# Nanobody substitutions against an Ideonella DUF1801 domain-containing protein

The surface covered by this nanobody combined the face of a helix near the target's N-terminus with neighboring strands and loops, including an exposed tryptophan. The target was a DUF1801 domain-containing protein from Ideonella, possibly a single domain of it. All structures and binding effects described here were computed and would need testing at the bench.

Target sequence: MRAARSKALIRAWLDFLPPPQRPVAERVRQLVLEAVPALEESIRWGHLVLALDGGRPLLALATHKTGLHLRPLGRSEGADMGEPAERGLRLRHNEPLPEADILALVRTCAQDQASAVAPPPPRRP

Starting nanobody sequence: QVQLQESGGGLVQAGGSLRLSCAASGRTFIKLIMGWFRKAPGKEREFVAAIFYREDYTYYADSVKGRFAFSRDNAKNTVYLQMNSLKPEDTAVYYCVAIVMLGDSRNYEDAALYWGQGTQVTVSS

Residues were numbered sequentially along each chain, without an antibody numbering scheme. Each mutant was built on and compared with the best design so far, called the working design.

## p.Ile33Leu/p.Leu113Asp

The binder bearing p.Ile33Leu/p.Leu113Asp was predicted to engage the target far less tightly than the starting design. CDR1 Ile33 had rested against target Phe16, and CDR3 Leu113 against target Ala8, Leu9 and Ala12. The mutant could not be placed reliably. A carboxylate on that nonpolar helix face was a plausible cause, but neither substitution was tested alone.

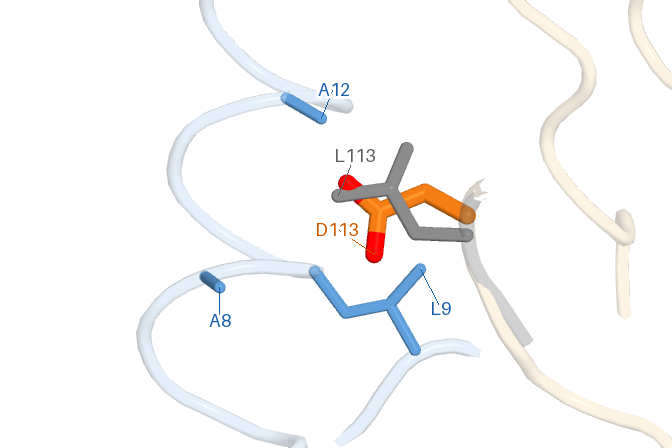
Binder p.Leu113Asp, overlaid on the earlier pose, near target Ala8, Leu9 and Ala12, with the old side chain gray, the new one orange and target residues blue. Here and below, any dashes link polar atoms that lie close in one sampled model; some don't hold up in repeat predictions, and the text doesn't count them.

## p.Leu32Thr/p.Tyr57Ser

In the model, p.Leu32Thr/p.Tyr57Ser seemed to diminish affinity sharply. CDR1 Leu32 had contacted target Trp45, while CDR2 Tyr57 had hydrogen-bonded to target Thr63 and lain against His64 and Lys65. No dependable binding mode emerged, perhaps because both replacements offered less surface for packing.

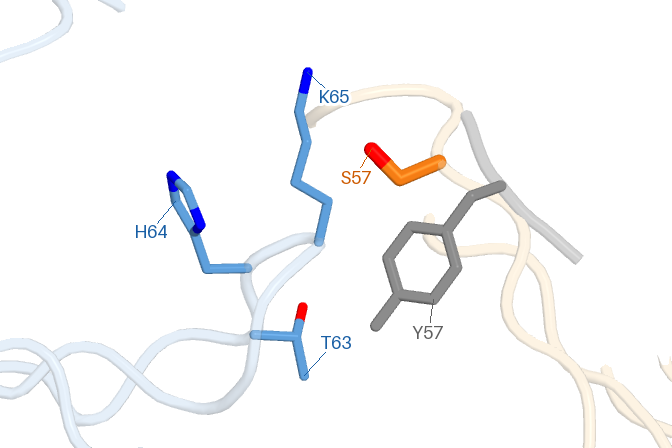
Binder p.Tyr57Ser beside target Thr63, His64 and Lys65.

## p.Leu113Ile

Introducing p.Leu113Ile was expected to lower binding. Isoleucine still touched target Leu9 and Ala12 but no longer reached Ala8. Binder Phe52 also lost target Phe16, although binder Tyr108 gained target Arg44. Branching closer to the backbone may have fitted the helix less well.

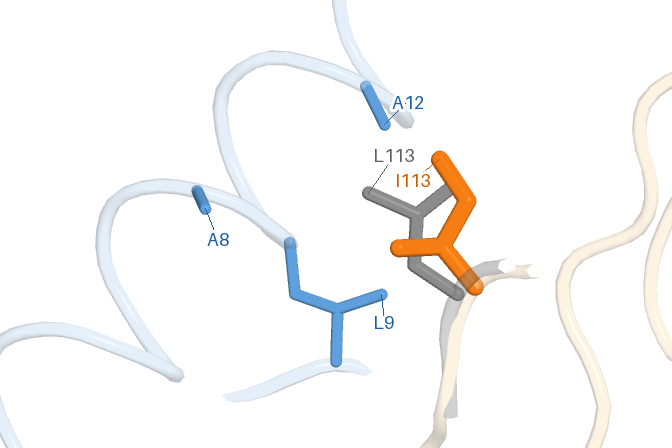
Binder p.Leu113Ile beside target Ala8, Leu9 and Ala12.

## p.Phe52His

The predicted effect of p.Phe52His was a probable wash. CDR2 Phe52 had packed against target Phe16 and Thr63, which the smaller, more polar histidine only grazed. A new contact between binder Phe47 and target Pro19 may have compensated. Phenylalanine was retained.

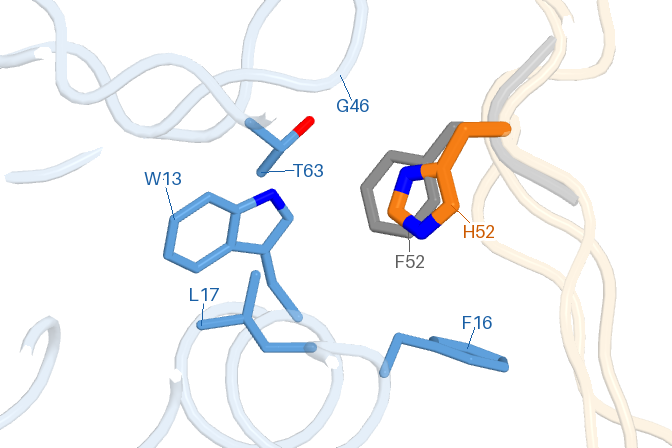
Binder p.Phe52His among target Trp13, Phe16, Leu17, Gly46 and Thr63.

## p.Ile99Lys

Carrying p.Ile99Lys, the binder was severely impaired in predicted binding. CDR3 Ile99 had nestled among target Leu9, Ala12, Trp13 and Phe16, and the mutant found no convincing orientation. Burying a charge in this hydrophobic patch would probably have cost lysine its hydration with little in return.

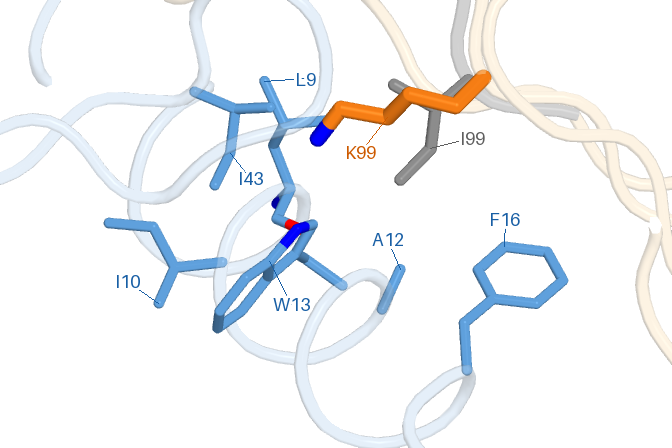
Binder p.Ile99Lys, overlaid on the earlier pose, near target Leu9, Ala12, Trp13 and Phe16.

## p.Ala111Lys

When p.Ala111Lys was introduced, the modelled complex was much weaker. CDR3 Ala111 had sat against target Leu9, and with lysine the binder's position became uncertain. A long, charged side chain may have been hard to accommodate where a methyl group had sufficed.

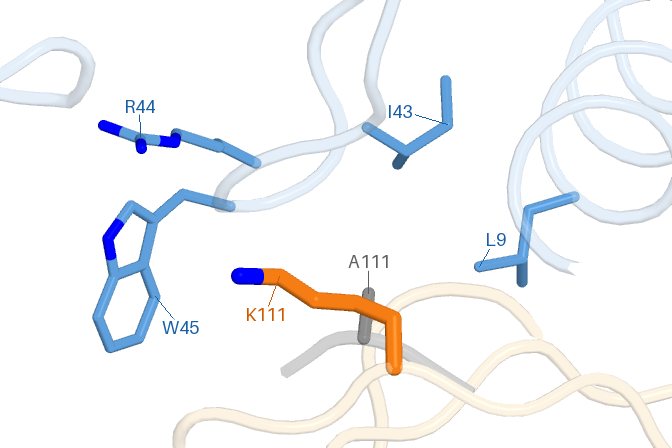
Binder p.Ala111Lys near target Leu9, Ile43, Arg44 and Trp45.

## p.Glu55His

The binder bearing p.Glu55His was predicted to engage the target about as tightly as the working design. CDR2 Glu55 had hydrogen-bonded to target His47, whereas histidine bonded to target Thr63 and touched His64. Binder Arg54 took over the His47 bond but came close to the like charge of target Arg71. These shifts apparently balanced, and glutamate stayed.

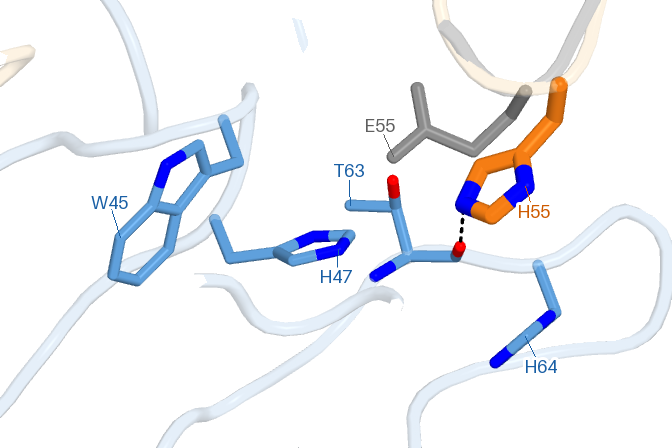
Binder p.Glu55His near target Trp45, His47, Thr63 and His64.

## p.Tyr57Leu

In the model, p.Tyr57Leu seemed to enhance affinity. Leucine gave up tyrosine's hydrogen bond to target Thr63 but packed against that residue as well as His64 and Lys65. Binder Tyr59 now bonded to Thr63, binder Glu55 touched it, and binder Phe52 reached target Leu17. The smaller hydrophobic side chain may have let CDR2 settle more snugly. This mutant became the working design.

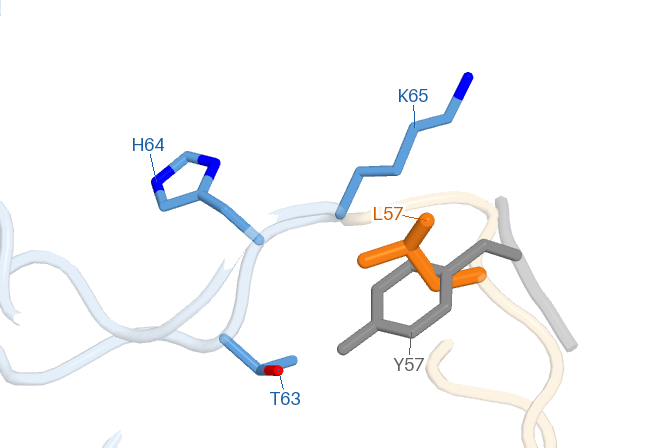
Binder p.Tyr57Leu beside target Thr63, His64 and Lys65.

## p.Gly35Ile/p.Met101Asp

Introducing p.Gly35Ile/p.Met101Asp was expected to lower binding drastically. CDR1 Gly35 had only brushed target Phe16, as CDR3 Met101 had target Trp45. The mutant yielded no trustworthy complex. Crowding near the phenylalanine or a charge beside the tryptophan could have been responsible.

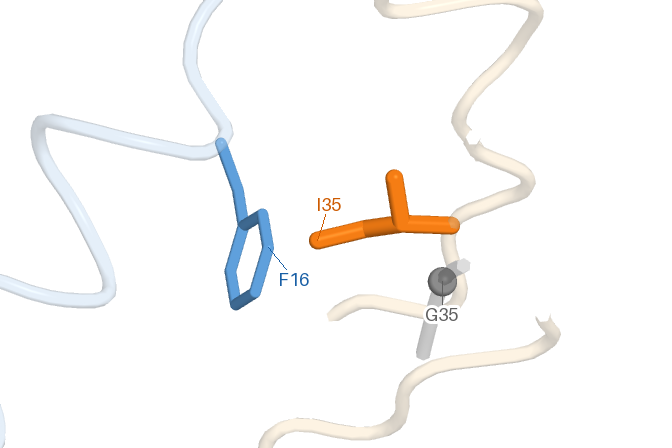
Binder p.Gly35Ile near target Phe16.

## p.Leu32Gln/p.Tyr59Arg

For p.Leu32Gln/p.Tyr59Arg, the prediction was a probable impairment. Binder Gln32 hydrogen-bonded to the backbone of target Trp45 and Gly46 but lacked leucine's packing against Gly46. CDR2 Arg59 reproduced tyrosine's contacts with target Pro18, Thr63 and His64. Binder Phe52 lost target Leu17, and binder Glu55 lost Thr63. The added bonds apparently did not repay the lost packing, though neither substitution could be singled out.

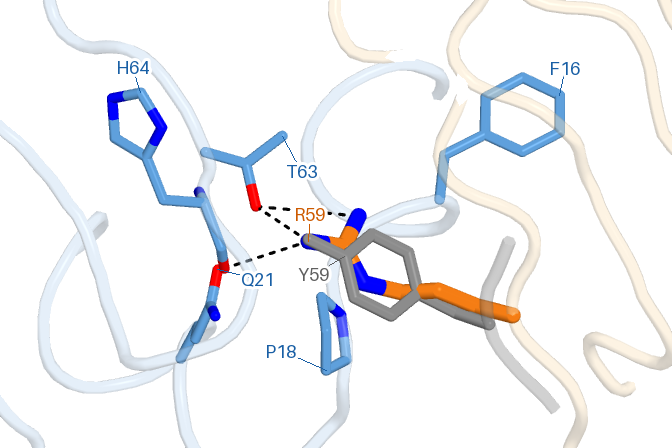
Binder p.Tyr59Arg near target Phe16, Pro18, Gln21, Thr63 and His64.

## p.Arg54Lys/p.Ala111Ser

Carrying p.Arg54Lys/p.Ala111Ser, the binder was improved in predicted binding. CDR2 Lys54 kept arginine's contact with target Trp45 and traded a salt bridge to Asp80 for packing against His47. Binder Ser111 preserved alanine's contacts with target Leu9 and Ile43, including a backbone-to-backbone hydrogen bond, and added a bond to the Ile43 backbone, presumably through its hydroxyl. Either substitution could have supplied the gain, and both entered the working design.

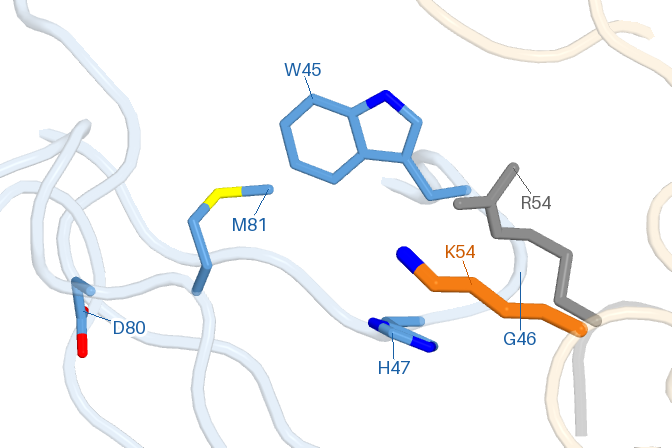
Binder p.Arg54Lys near target Trp45, Gly46, His47, Asp80 and Met81.

## p.Met101Val

When p.Met101Val was introduced, the modelled complex was far weaker. Binder Met101 had by then been packing against target Trp45, and valine did so too. However, binder Lys54 lost target His47, and binder Leu57 and Tyr59 stopped packing against target Thr63. The shorter, branched side chain may have shifted how the whole nanobody sat.

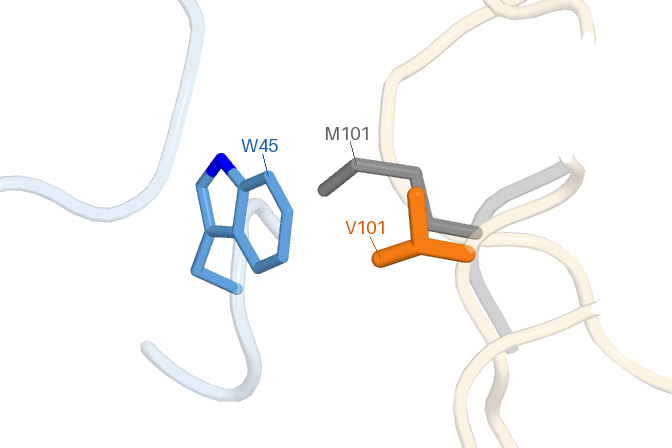
Binder p.Met101Val beside target Trp45.

## p.Leu32Ile

The binder bearing p.Leu32Ile was predicted to engage the target less tightly than the working design. Isoleucine kept target Trp45 but lost Gly46, and binder Phe52 lost target Leu17. Salt bridges formed from binder Lys54 to target Asp80 and from binder Asp110 to target Arg2, but apparently did not compensate. Leucine's shape seemed to suit this loop better.

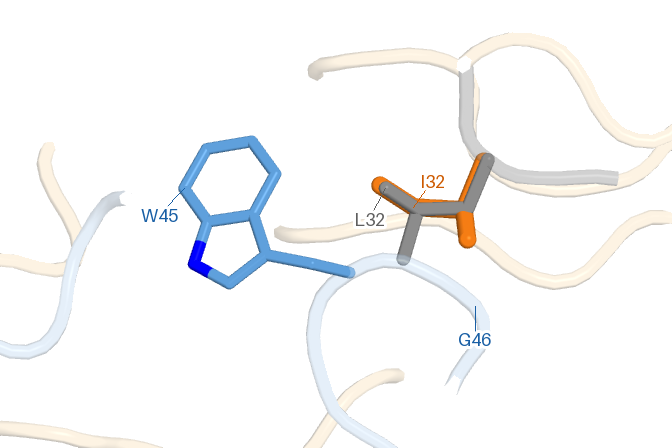
Binder p.Leu32Ile beside target Trp45 and Gly46.

## p.Leu113Ile

On this later background, p.Leu113Ile again seemed to diminish modelled affinity. Binder Leu113 had been touching only target Ala12, while isoleucine touched Leu9 as well. The contacts therefore did not explain the decline, although both isoleucine mutants pointed to a preference for leucine.

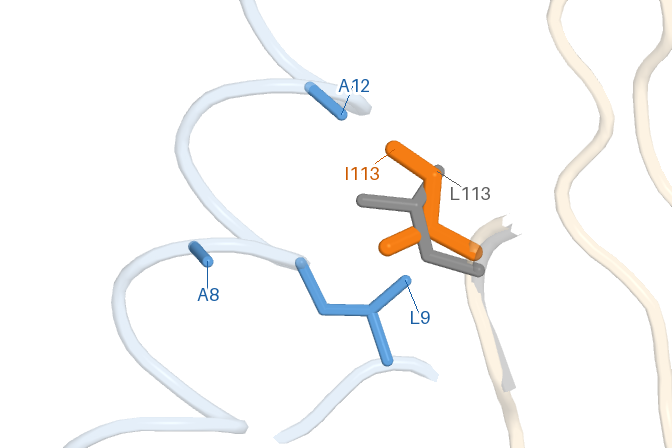
Binder p.Leu113Ile near target Ala8, Leu9 and Ala12.

## p.Ile33Phe

Introducing p.Ile33Phe was expected to leave binding essentially intact. The ring kept isoleucine's contact with target Phe16 and reached Trp13 and Thr63. Binder Phe47 gained target Pro19, and binder Glu55 bonded to target His64. However, binder Phe52 lost target Phe16 and Leu17, and binder Lys54 lost target His47. The extra bulk seemed merely to redistribute packing, and isoleucine was kept.

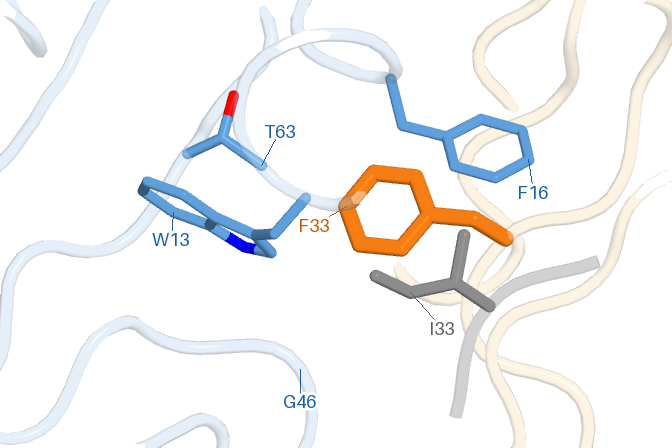
Binder p.Ile33Phe among target Trp13, Phe16, Gly46 and Thr63.

## p.Leu32Ile/p.Asn107Val

The computed effect of p.Leu32Ile/p.Asn107Val was a probable impairment. Binder Ile32 again held target Trp45 without Gly46, while binder Leu113 gained target Ala8. Neither asparagine nor valine at CDR3 position 107 made lasting contact with the target. Since p.Leu32Ile had also fared worse alone, it was the likelier cause.

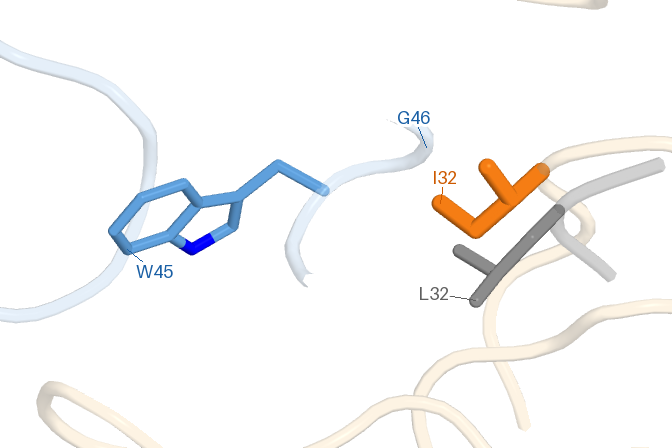
Binder p.Leu32Ile near target Trp45 and Gly46.

## p.Leu32Arg/p.Tyr108Leu

Carrying p.Leu32Arg/p.Tyr108Leu, the binder was greatly impaired in predicted binding. Binder Leu32 and CDR3 Tyr108 had both leaned on target Trp45, and the mutant had no well-defined placement. Adding a charge and removing an aromatic ring around the same tryptophan may each have contributed.

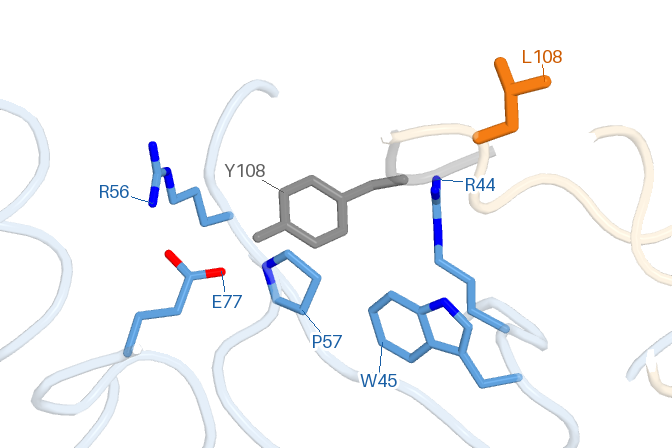
Binder p.Tyr108Leu, overlaid on the earlier pose, near target Arg44, Trp45 and Glu77.

## p.Leu113Gln

When p.Leu113Gln was introduced, the modelled complex was much weaker. Glutamine kept leucine's contact with target Ala12 and added a hydrogen bond to the backbone of Ala8. The contacts alone did not account for so large a loss, but stripping water from an amide against a nonpolar helix face may have been costly.

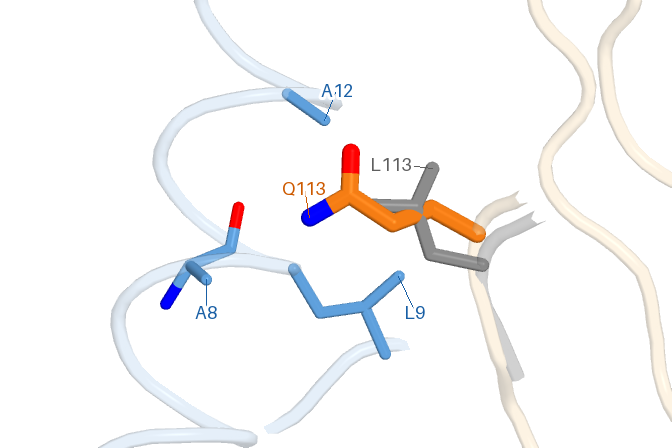
Binder p.Leu113Gln beside target Ala8, Leu9 and Ala12.

## The final design and the target's preferences

The best design overall carried p.Arg54Lys/p.Tyr57Leu/p.Ala111Ser. It was predicted to bind far better than the starting nanobody, with moderate confidence in the modelled interface.

Final nanobody sequence: QVQLQESGGGLVQAGGSLRLSCAASGRTFIKLIMGWFRKAPGKEREFVAAIFYKEDLTYYADSVKGRFAFSRDNAKNTVYLQMNSLKPEDTAVYYCVAIVMLGDSRNYEDSALYWGQGTQVTVSS

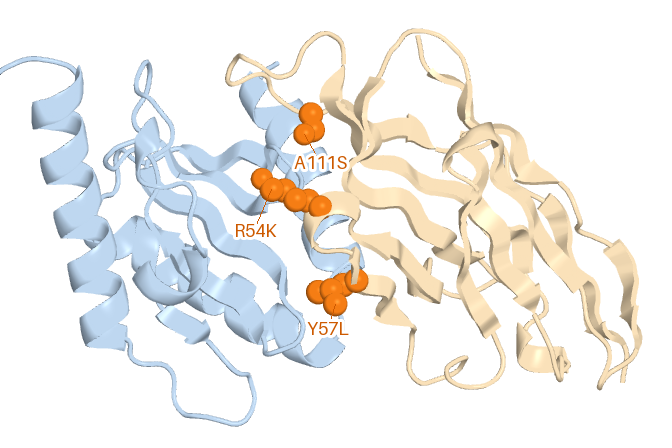
The whole final complex, with the target pale blue, the binder pale orange and side chains differing from the start shown as orange spheres.

The predictions favored hydrophobic cover for the target helix. Target Phe16 was surrounded by binder Ile33, Ala50, Phe52, Val97 and Ile99, together with framework Phe37 and Phe47. Binder Ile99 also covered target Leu9, Ala12 and Trp13, and leucine was the preferred residue at binder position 113. Around target Trp45, the favored binder residues were Leu32, Met101 and Tyr108, although the last was never changed alone.

Against target Thr63 to Lys65, the predictions favored leucine at binder position 57, with Tyr59 supplying a hydrogen bond. A small residue suited binder position 111, where serine bonded to the target backbone and was beneficial in combination with Lys54. Binder positions 33, 52 and 55 each tolerated an alternative without gain.

The predictions argued against lysine at binder positions 99 and 111, polar side chains at 113, and beta-branched replacements at 32, 101 and 113. Extra hydrogen bonds or salt bridges did not reliably help, and the modelled interface seemed to depend most on well-fitted nonpolar packing.